The binder covers a largely helical surface of a HEPN domain-containing protein from Lactococcus garvieae. Aromatic and aliphatic side chains make up much of this patch, with polar groups scattered among them.

Target sequence: LNIEYSNVEKEFNDILYKYFESQKLQDLIERYLTVGQNQMRVSTALLVLTSAIESYIRYGNGKNPNLQKKLNLIICGAYNKENNVSKIIKDNRDWYIHAEESKERKKLSETDLLPYVIDLQNYLREYILKELGVKDIPEVNKLVRLL

Starting binder sequence: MAEASESTKKIVKILEKAFGVDEGDDDDDDDDEVEDEVVDELKEVDSREIRVFLTLAQLLFGLSPDDRFFRRIRRLFRR

Predicted complex (target, then binder):
């Protein structure tokens, strides 16, 4: 996904201002880019991305939504828009952290998890661009259909 | 709204040079000259500011870590 320079030329100073204004946003971006720059297991990428999302997103009043609500926001634009992708990502994050037998039926292999992690990277990039104030963000086609 | 720092203004200028739409008649041949100028300007910039440049280049303009230009800038950190 590439943003043409003409789309952001007028807003470039404002984008940089927002970037420098928020250490939390800087930290989110850094973790996102780390996943894209390094070879790592799909499950490791999942944990890095979900941890970054979990650290960044708070309600406006400072209260901390659970991970699934944070994923709903990133994937569907609202905390309460339930969807299959958020649920699968959360269940697999839970399994890879704790290996709880109650979650074993929901575990995906590395191969089956990969399209969810690729899609999460793309959803997160789009969300980051929105947080920076970028207008006219081209959306990337996703591998997993939202239900 | 706080004014952009001197470092911020410098990074904006370098990013505009690297990825901006030229207002003149430019060919693809001029891209190598622009890359050389950007690398030379980044040699005078603090490593933290180079990191910001690469962060925004990747995020905003899709500069791939495998791209020759990216690798040239990355080498400025080697030491």
């Amino acid at each position: 996904l590439n943003i043409e320079y003409s789309n952001v030329e007028k807003e470039f100073n404002d984008i940089l201002y927002k970037y420098f204004e928020s250490q939390k946003l800087q930290d989110l971006i850094e973790r996102y880019l780390t996943v894209g720059q390094n070879q790592m297991r799909v499950s490791t990428a999942l944990l890095v991305l979900t941890s970054a999302i979990e650290s960044y997103i708070r309600y406006g009043n400072g209260k901390n939504p659970n991970l699934q609500k944070k994923l709903n926001l990133i994937i569907c634009g609202a905390y309460n828009k339930e969807n299959n992708v958020s649920k699968i990502i959360k269940d697999n994050r839970d399994w890879y952290i704790h290996a709880e037998e109650s979650k074993e039926r929901k575990k995906l292999s590395e191969t089956d998890l990969l399209p969810y992690v690729i899609d999460l990277q793309n959803y997160l990039r789009e969300y980051i661009l929105k947080e920076l104030g970028v207008k006219d963000i081209p959306e990337v086609n996703k591998l997993v259909r939202l239900l | 709204m706080a004014e952009a720092s001197e470092s911020t203004k410098k990074i904006v200028k370098i990013l505009e040079k690297a990825f901006g739409v030229d207002e003149g008649d430019d060919d693809d041949d001029d891209d190598d000259e622009v890359e050389d100028e950007v690398v030379d300007e980044l040699k005078e910039v603090d490593s933290r500011e180079i990191r910001v440049f690469l962060t925004l280049a990747q995020l905003l303009f899709g500069l791939s870590p495998d791209d020759r230009f990216f690798r040239r800038i990355r080498r400025l950190f080697r030491r």

The design is a 79-residue minibinder. Its first helix lies along the target's Phe12, Leu16 and Phe20, while its third helix reaches from Tyr5 across to Tyr19, Leu33 and Gln37. Every structure and binding outcome described here comes from computation, and none has been measured. Each variant carries one swap in the binder and is compared with the reference, the best design so far, which at first is the starting sequence.

## Glu16 to Asp

The binder's Glu16, in helix 1, rests on the target's Phe12 and lies near the like charge of Glu9. Shortening it to Asp is predicted to be neutral, and the reference stands. Asp only grazes Phe12, but the close approach to Glu9 also disappears, so a loss of packing may offset a relief of repulsion.

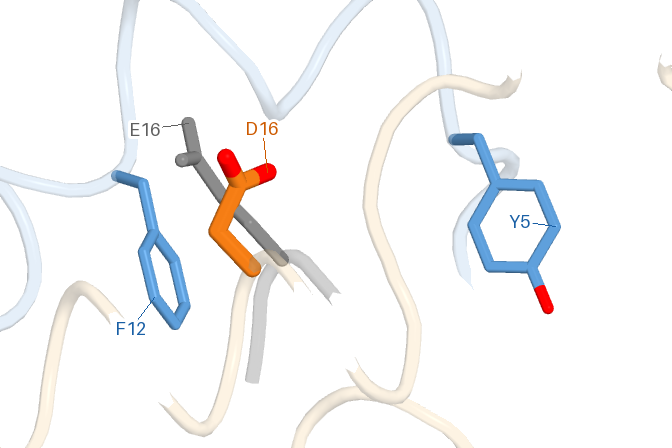
Glu16 to Asp beside the target's Tyr5 and Phe12, with the old side chain in gray, the new one in orange and target residues in blue. Only one of the repeated predictions is pictured each time, with dashes for its possible hydrogen bonds; the discussion ignores those that don't recur across predictions.

## Ala2 to Gly

Near the start of helix 1, Ala2 just brushes the target's Tyr17. With Gly here, predicted binding is about the same, and Ala stays. Gly makes no lasting contact, which suggests that the methyl group contributes little.

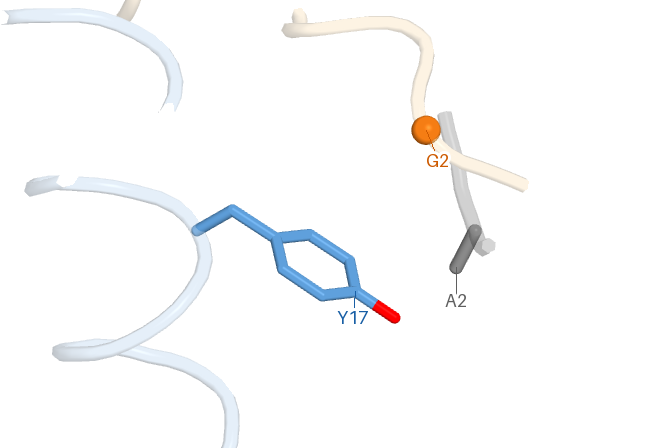
Ala2 to Gly, with the target's Tyr17.

## Ala2 to Pro

The same alanine, lightly touching the target's Tyr17, now becomes Pro. This swap is predicted to be neutral and is not kept. Pro also stays clear of the target, and its ring is probably tolerated because the first turn of a helix needs no backbone NH donor here.

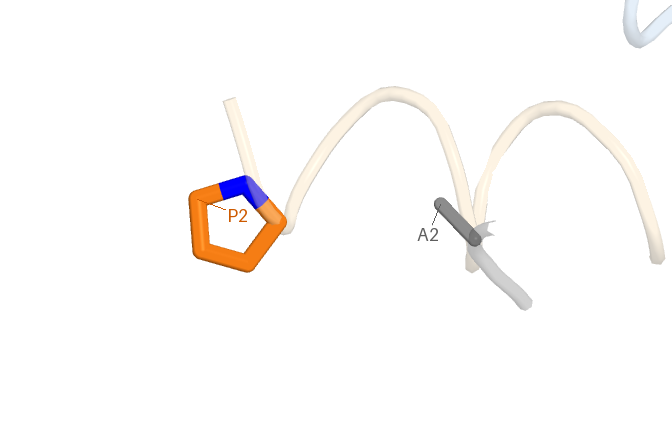
Ala2 to Pro, with the old binder laid onto the new pose and no target residue near enough to draw.

## Phe61 to Met

Phe61, in helix 3, nestles against the target's Tyr5, Val8 and Phe12. The Met variant is neither a better nor a poorer predicted binder, so Phe remains. Met lies on the target's Leu1 instead, while the binder's Phe19 picks up Phe12 and its Gln58 stops leaning on Leu33. A flexible nonpolar chain can apparently find other packing of similar worth.

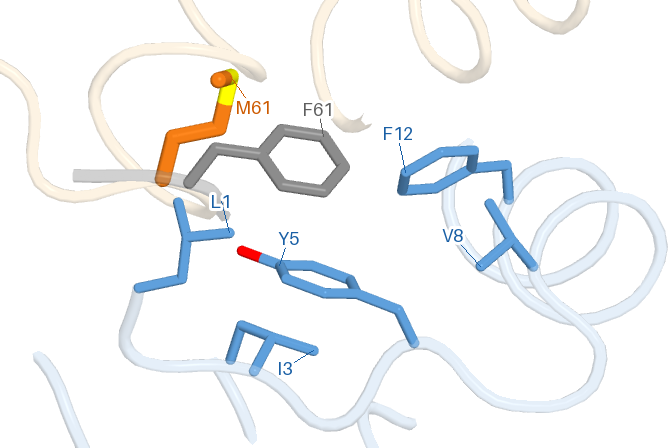
Phe61 to Met among the target's Leu1, Ile3, Tyr5, Val8 and Phe12.

## Val12 to Ser

In helix 1, Val12 sits against the target's Phe12 and Leu16. The Ser variant is expected to be a stronger binder and becomes the reference. Ser keeps only the Phe12 contact, and the binder's Phe61 loses touch with that ring. These losses do not explain the gain, though a smaller, unbranched residue may let the helix settle more comfortably.

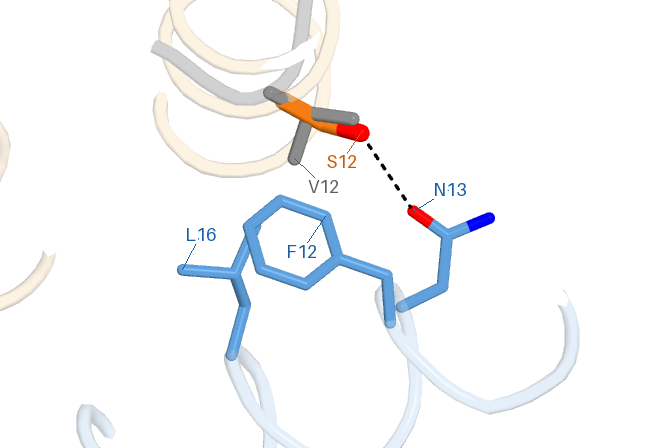
Val12 to Ser, with the target's Phe12, Asn13 and Leu16.

## Leu15 to Glu

A turn further along, Leu15 also leans on the target's Phe12. Glu in its place is predicted to be deleterious and is dropped. It touches both Phe12 and Tyr5 and hydrogen-bonds to the latter. Helix 1 rearranges its contacts, gaining some at Ser7, Ile11 and Phe19 and losing others at Ser12 and Glu16. The new hydrogen bond probably cannot repay the cost of drawing a carboxylate out of water and against aromatic rings.

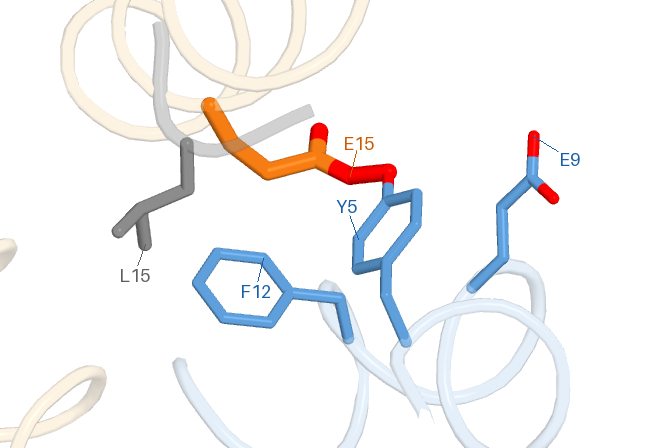
Leu15 to Glu near the target's Tyr5, Glu9 and Phe12.

## Leu60 to Trp

In the reference, Leu60 of helix 3 contacts the target's Phe12, and its backbone hydrogen-bonds to the backbone of Ile3. Trp yields a poorer predicted binder, so Leu is retained. The model cannot place this variant with confidence, leaving its contacts unknown. The indole may simply be too bulky for the space.

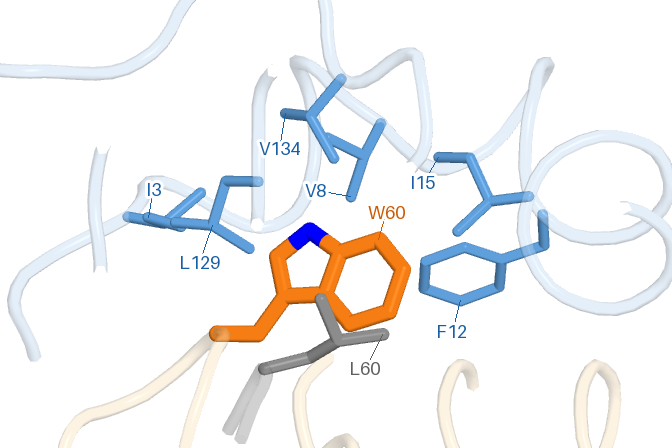
Leu60 to Trp, with the target's Ile3, Val8, Phe12, Ile15, Leu129 and Val134.

## Pro65 to Tyr

Pro65, in the loop after helix 3, rests on the target's Gln37. A change to Tyr is predicted to be neutral, leaving the reference as it is. Tyr keeps the contact and adds a hydrogen bond to the Gln37 backbone. At the rim of an interface, such a bond may do little more than replace one to water.

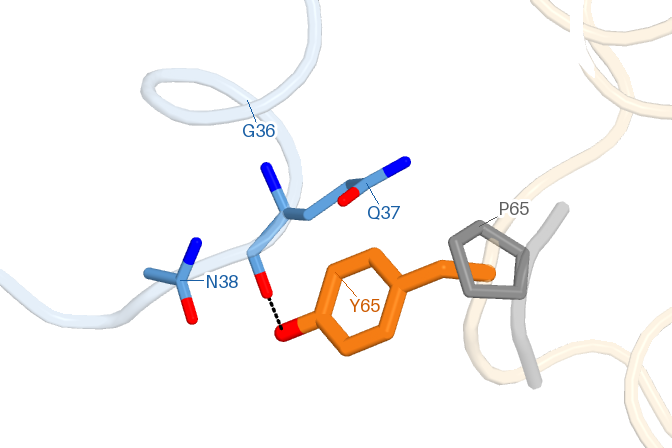
Pro65 to Tyr beside the target's Gly36, Gln37 and Asn38.

## Ile11 to Val

Ile11, in helix 1, touches the target's Phe20. Trimming it to Val leaves expected binding about level, and the swap is not adopted. Val has no persistent contact with the target, so this particular contact with Phe20 seems dispensable.

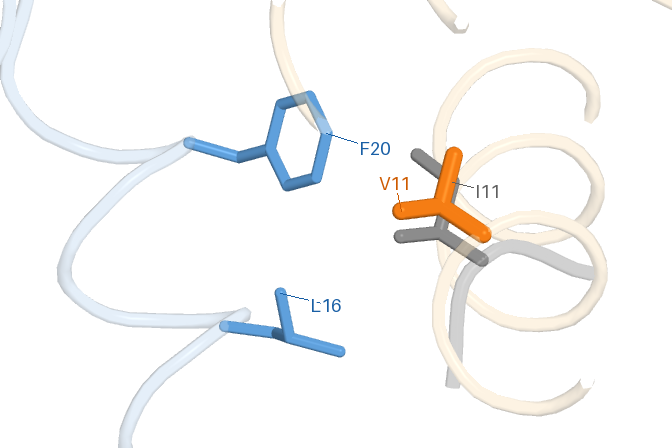
Ile11 to Val, with the target's Leu16 and Phe20.

## Val52 to Leu

Val52, in helix 3, lies against the target's Tyr19 and Phe20. Leu is predicted to be neutral here, and Val stays. Leu keeps both rings, reaches Gln26 and hydrogen-bonds to Tyr19 through its backbone. Elsewhere, the binder's Glu49, Leu56 and Phe61 gain contacts, while Thr55 and Leu59 lose some. The longer chain appears to redistribute the packing without improving it.

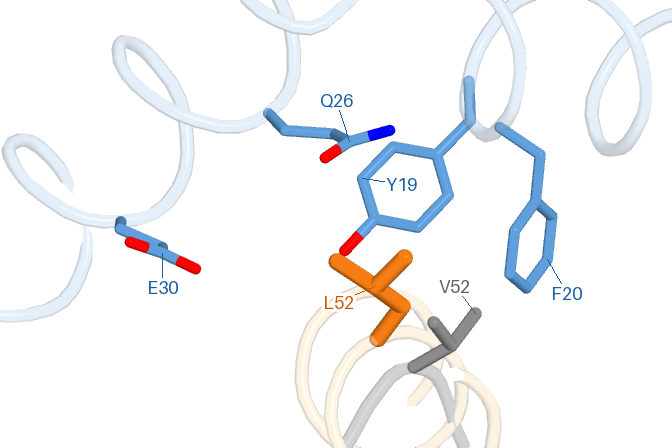
Val52 to Leu, with the target's Tyr19, Phe20, Gln26 and Glu30.

## Phe61 to Asp

The ring of Phe61 now sits among the target's Ile3, Tyr5 and Val8. With Asp in its place, the design is expected to be a much weaker binder and is set aside. No reliable pose emerges. Since Met is tolerated here, the likely problem is the exchange of a sizeable nonpolar side chain for a short, charged one on a greasy patch.

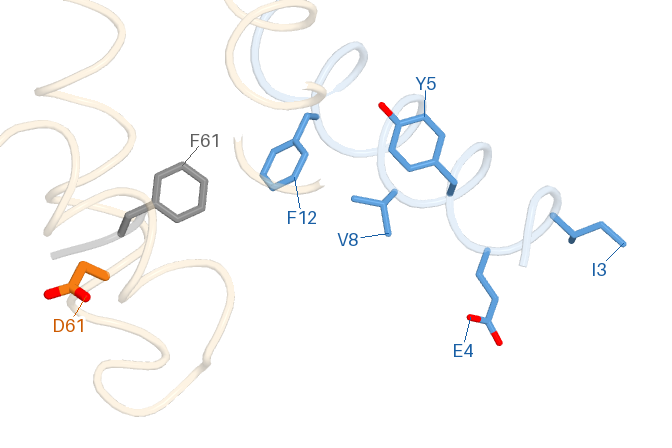
Phe61 to Asp among the target's Ile3, Glu4, Tyr5, Val8 and Phe12.

## Leu60 to Gly

This swap removes the side chain of Leu60, the residue that meets the target's Phe12 and pairs with the Ile3 backbone. It is predicted to be deleterious and is not carried forward. The position of the binder is again uncertain. Gly probably leaves a cavity and loosens the helix, and together with the Trp result it suggests a need for intermediate bulk.

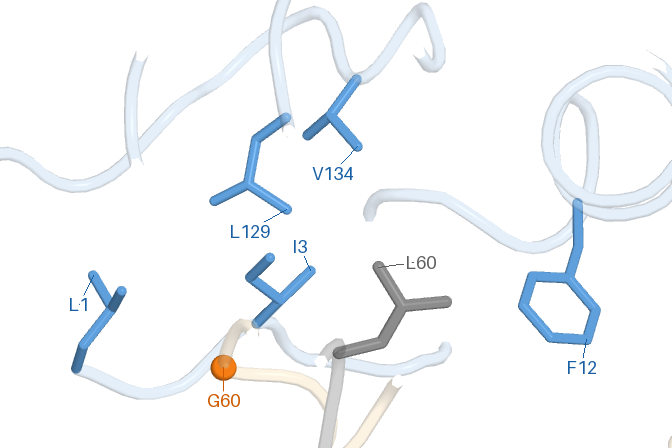
Leu60 to Gly, with the target's Leu1, Ile3, Phe12, Leu129 and Val134.

## Leu15 to Ala

Leu15, against the target's Phe12, is cut back to a methyl group. The result is a better predicted binder and the new reference, carrying both Ser12 and Ala15. Ala still reaches Phe12, and packing spreads elsewhere: the binder's Thr8 meets Phe20, Ile11 meets Leu16, and Phe61 returns to Phe12. A small nonpolar residue plausibly lets the surfaces close together, without the burden of charge that Glu brings.

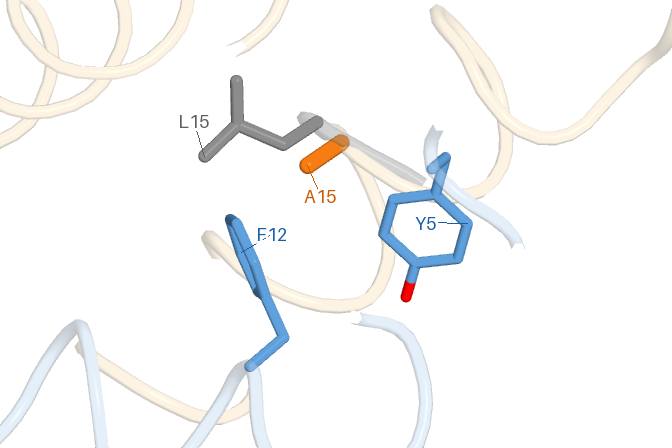
Leu15 to Ala near the target's Tyr5 and Phe12.

## Thr8 to Val

The binder's Thr8, in helix 1, touches the target's Leu16 and Phe20. Val, similar in shape but with a methyl in place of the hydroxyl, is predicted to be beneficial and joins the reference. It keeps those contacts and extends to Asn13 and Tyr17. The binder's Ser5 gains a hydrogen bond to Tyr17, while Ser12 leaves Phe12. A fully nonpolar side chain probably suits this mostly hydrophobic seat better.

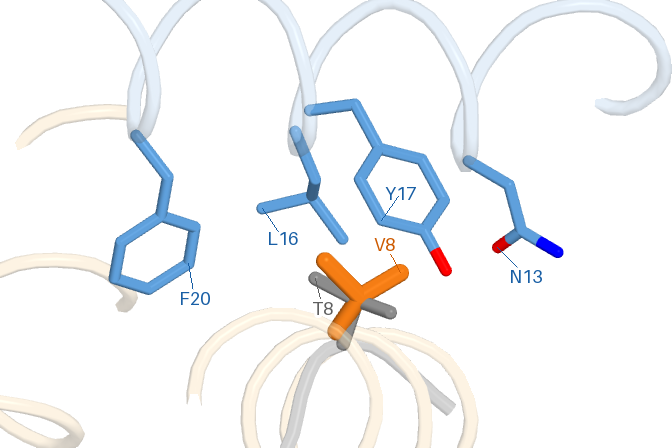
Thr8 to Val, with the target's Asn13, Leu16, Tyr17 and Phe20.

## Lys17 to Ile

Lys17, in helix 1, has no regular contact with the target. The Ile variant is expected to be a weaker binder, so Lys is kept. Ile does not reach the target either, and the neighboring Glu16 trades packing on the target's Tyr5 for a hydrogen bond to it. The contacts offer no clear explanation, but a branched, hydrophobic residue may suit the helix less well at this position.

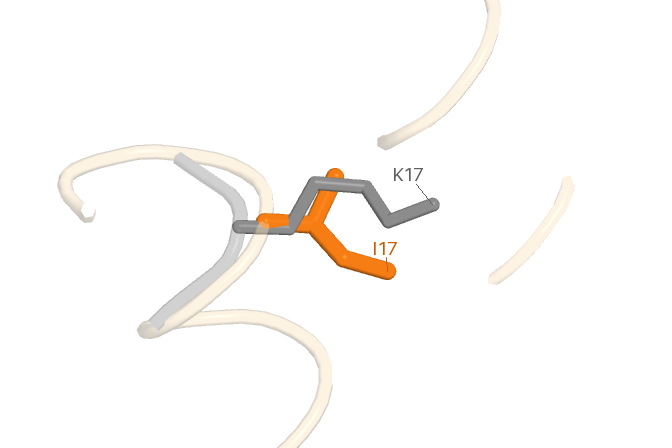
Lys17 to Ile, with no target residue close enough to be shown.

## Ala15 to Leu

Ala15, touching the target's Phe12, reverts to Leu, now with the binder's Val8 in place. This gives a poorer predicted binder, and Ala remains. Leu contacts Phe12 and Ser12 regains it, but the binder's Ile11 loses Phe20, Phe19 loses Tyr5 and Leu60 loses Phe12. The pattern supports the inference that bulk here props the surfaces apart.

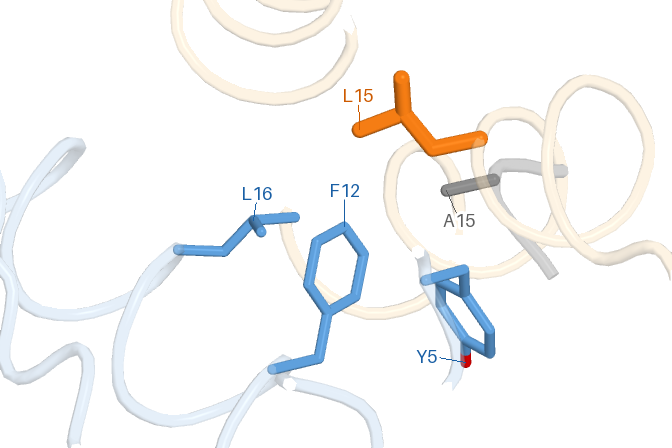
Ala15 to Leu, with the target's Tyr5, Phe12 and Leu16.

## Gly20 to Lys

Gly20, in the loop after helix 1, makes only glancing contact with the target's Tyr5. Lys is predicted to be neutral and is not taken up. It lies along Tyr5 and forms a salt bridge with Glu9. Competition from water and the cost of ordering a flexible chain may cancel what these contacts offer.

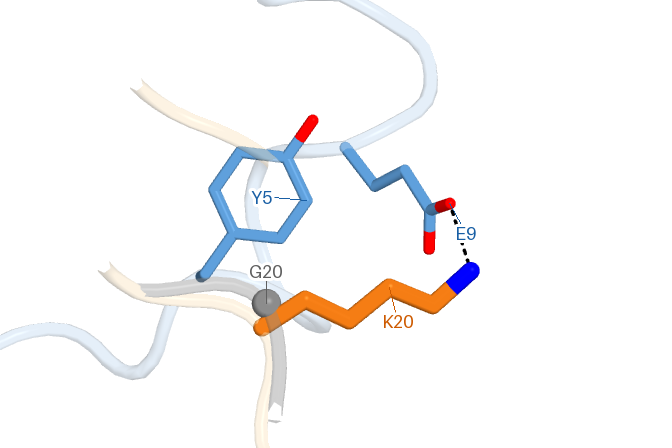
Gly20 to Lys beside the target's Tyr5 and Glu9.

## Phe19 to Val

At the end of helix 1, Phe19 rests against the target's Tyr5. The Val variant is a far poorer predicted binder, and the reference is unchanged. Val still touches Tyr5, yet the distant Thr55 and Pro65 of the binder lose the target's Tyr19 and Gln37. The ring may therefore help to seat the binder as a whole.

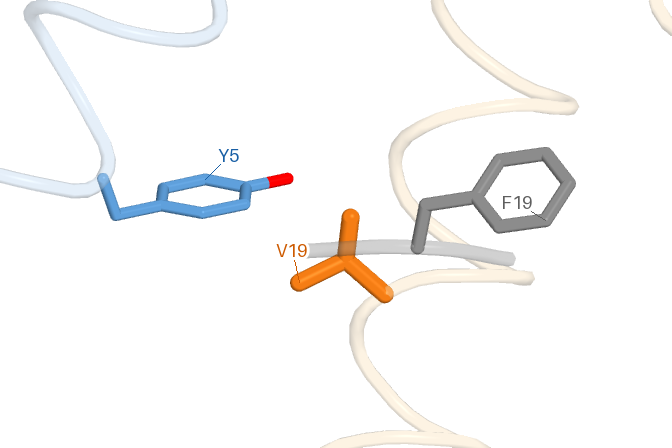
Phe19 to Val, with the target's Tyr5.

## Phe19 to Leu

Leu, closer in size than Val, now replaces the Phe19 ring that lies on the target's Tyr5. It is predicted to be strongly deleterious, so Phe stays. Leu retains the contact and the binder's Leu60 gains a backbone hydrogen bond to Arg125, but Glu16 loses its packing on Tyr5 and Thr55 loses Tyr19. As neither aliphatic residue serves, the broad, flat ring itself probably matters.

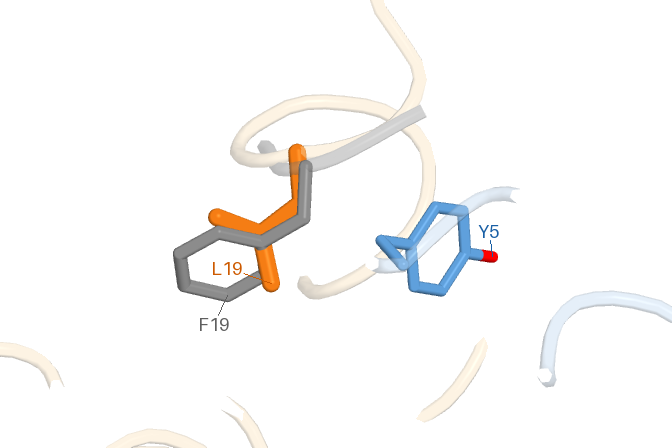
Phe19 to Leu, with the target's Tyr5.

## The final design and what the target asks of a binder

The best design combines Thr8 to Val, Val12 to Ser and Leu15 to Ala. It is expected to be a much stronger binder than the starting design, and its interface is modelled with confidence.

Final binder sequence: MAEASESVKKISKIAEKAFGVDEGDDDDDDDDEVEDEVVDELKEVDSREIRVFLTLAQLLFGLSPDDRFFRRIRRLFRR

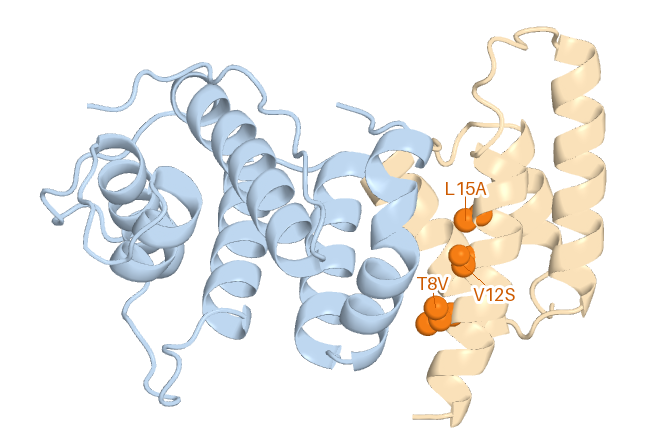
The whole final complex, with the target in pale blue, the binder in pale orange and the side chains that differ from the start as orange spheres.

On helix 1, the predictions favor a close fit built from modest side chains. Position 8 does better with nonpolar Val than with Thr against the target's Leu16, Tyr17 and Phe20. Positions 12 and 15 favor small residues: Ser, which hydrogen-bonds to the target's Asn13 in the final model, and Ala, which rests on Phe12. Position 19 appears to need its aromatic ring against the target's Tyr5.

On helix 3, the predictions favor Leu at 60, beside the target's Phe12, and a sizeable nonpolar residue, Phe or Met, at 61. Position 52 accepts Val or Leu on the target's Tyr19 and Phe20. The binder's Thr55, Leu56, Gln58 and Leu59 complete this face, with Leu59 set among the target's Ile29, Tyr32, Ile128 and Leu129, although their preferences are untested.

The predictions argue against acidic residues at 15 and 61, Leu at 15, Trp or Gly at 60, Val or Leu at 19, and Ile at 17, even though that position lies off the interface. Extra polar bonds at the rim, from positions 20 or 65, bring no predicted gain. What this surface appears to reward most is nonpolar packing with side chains of the right size and shape.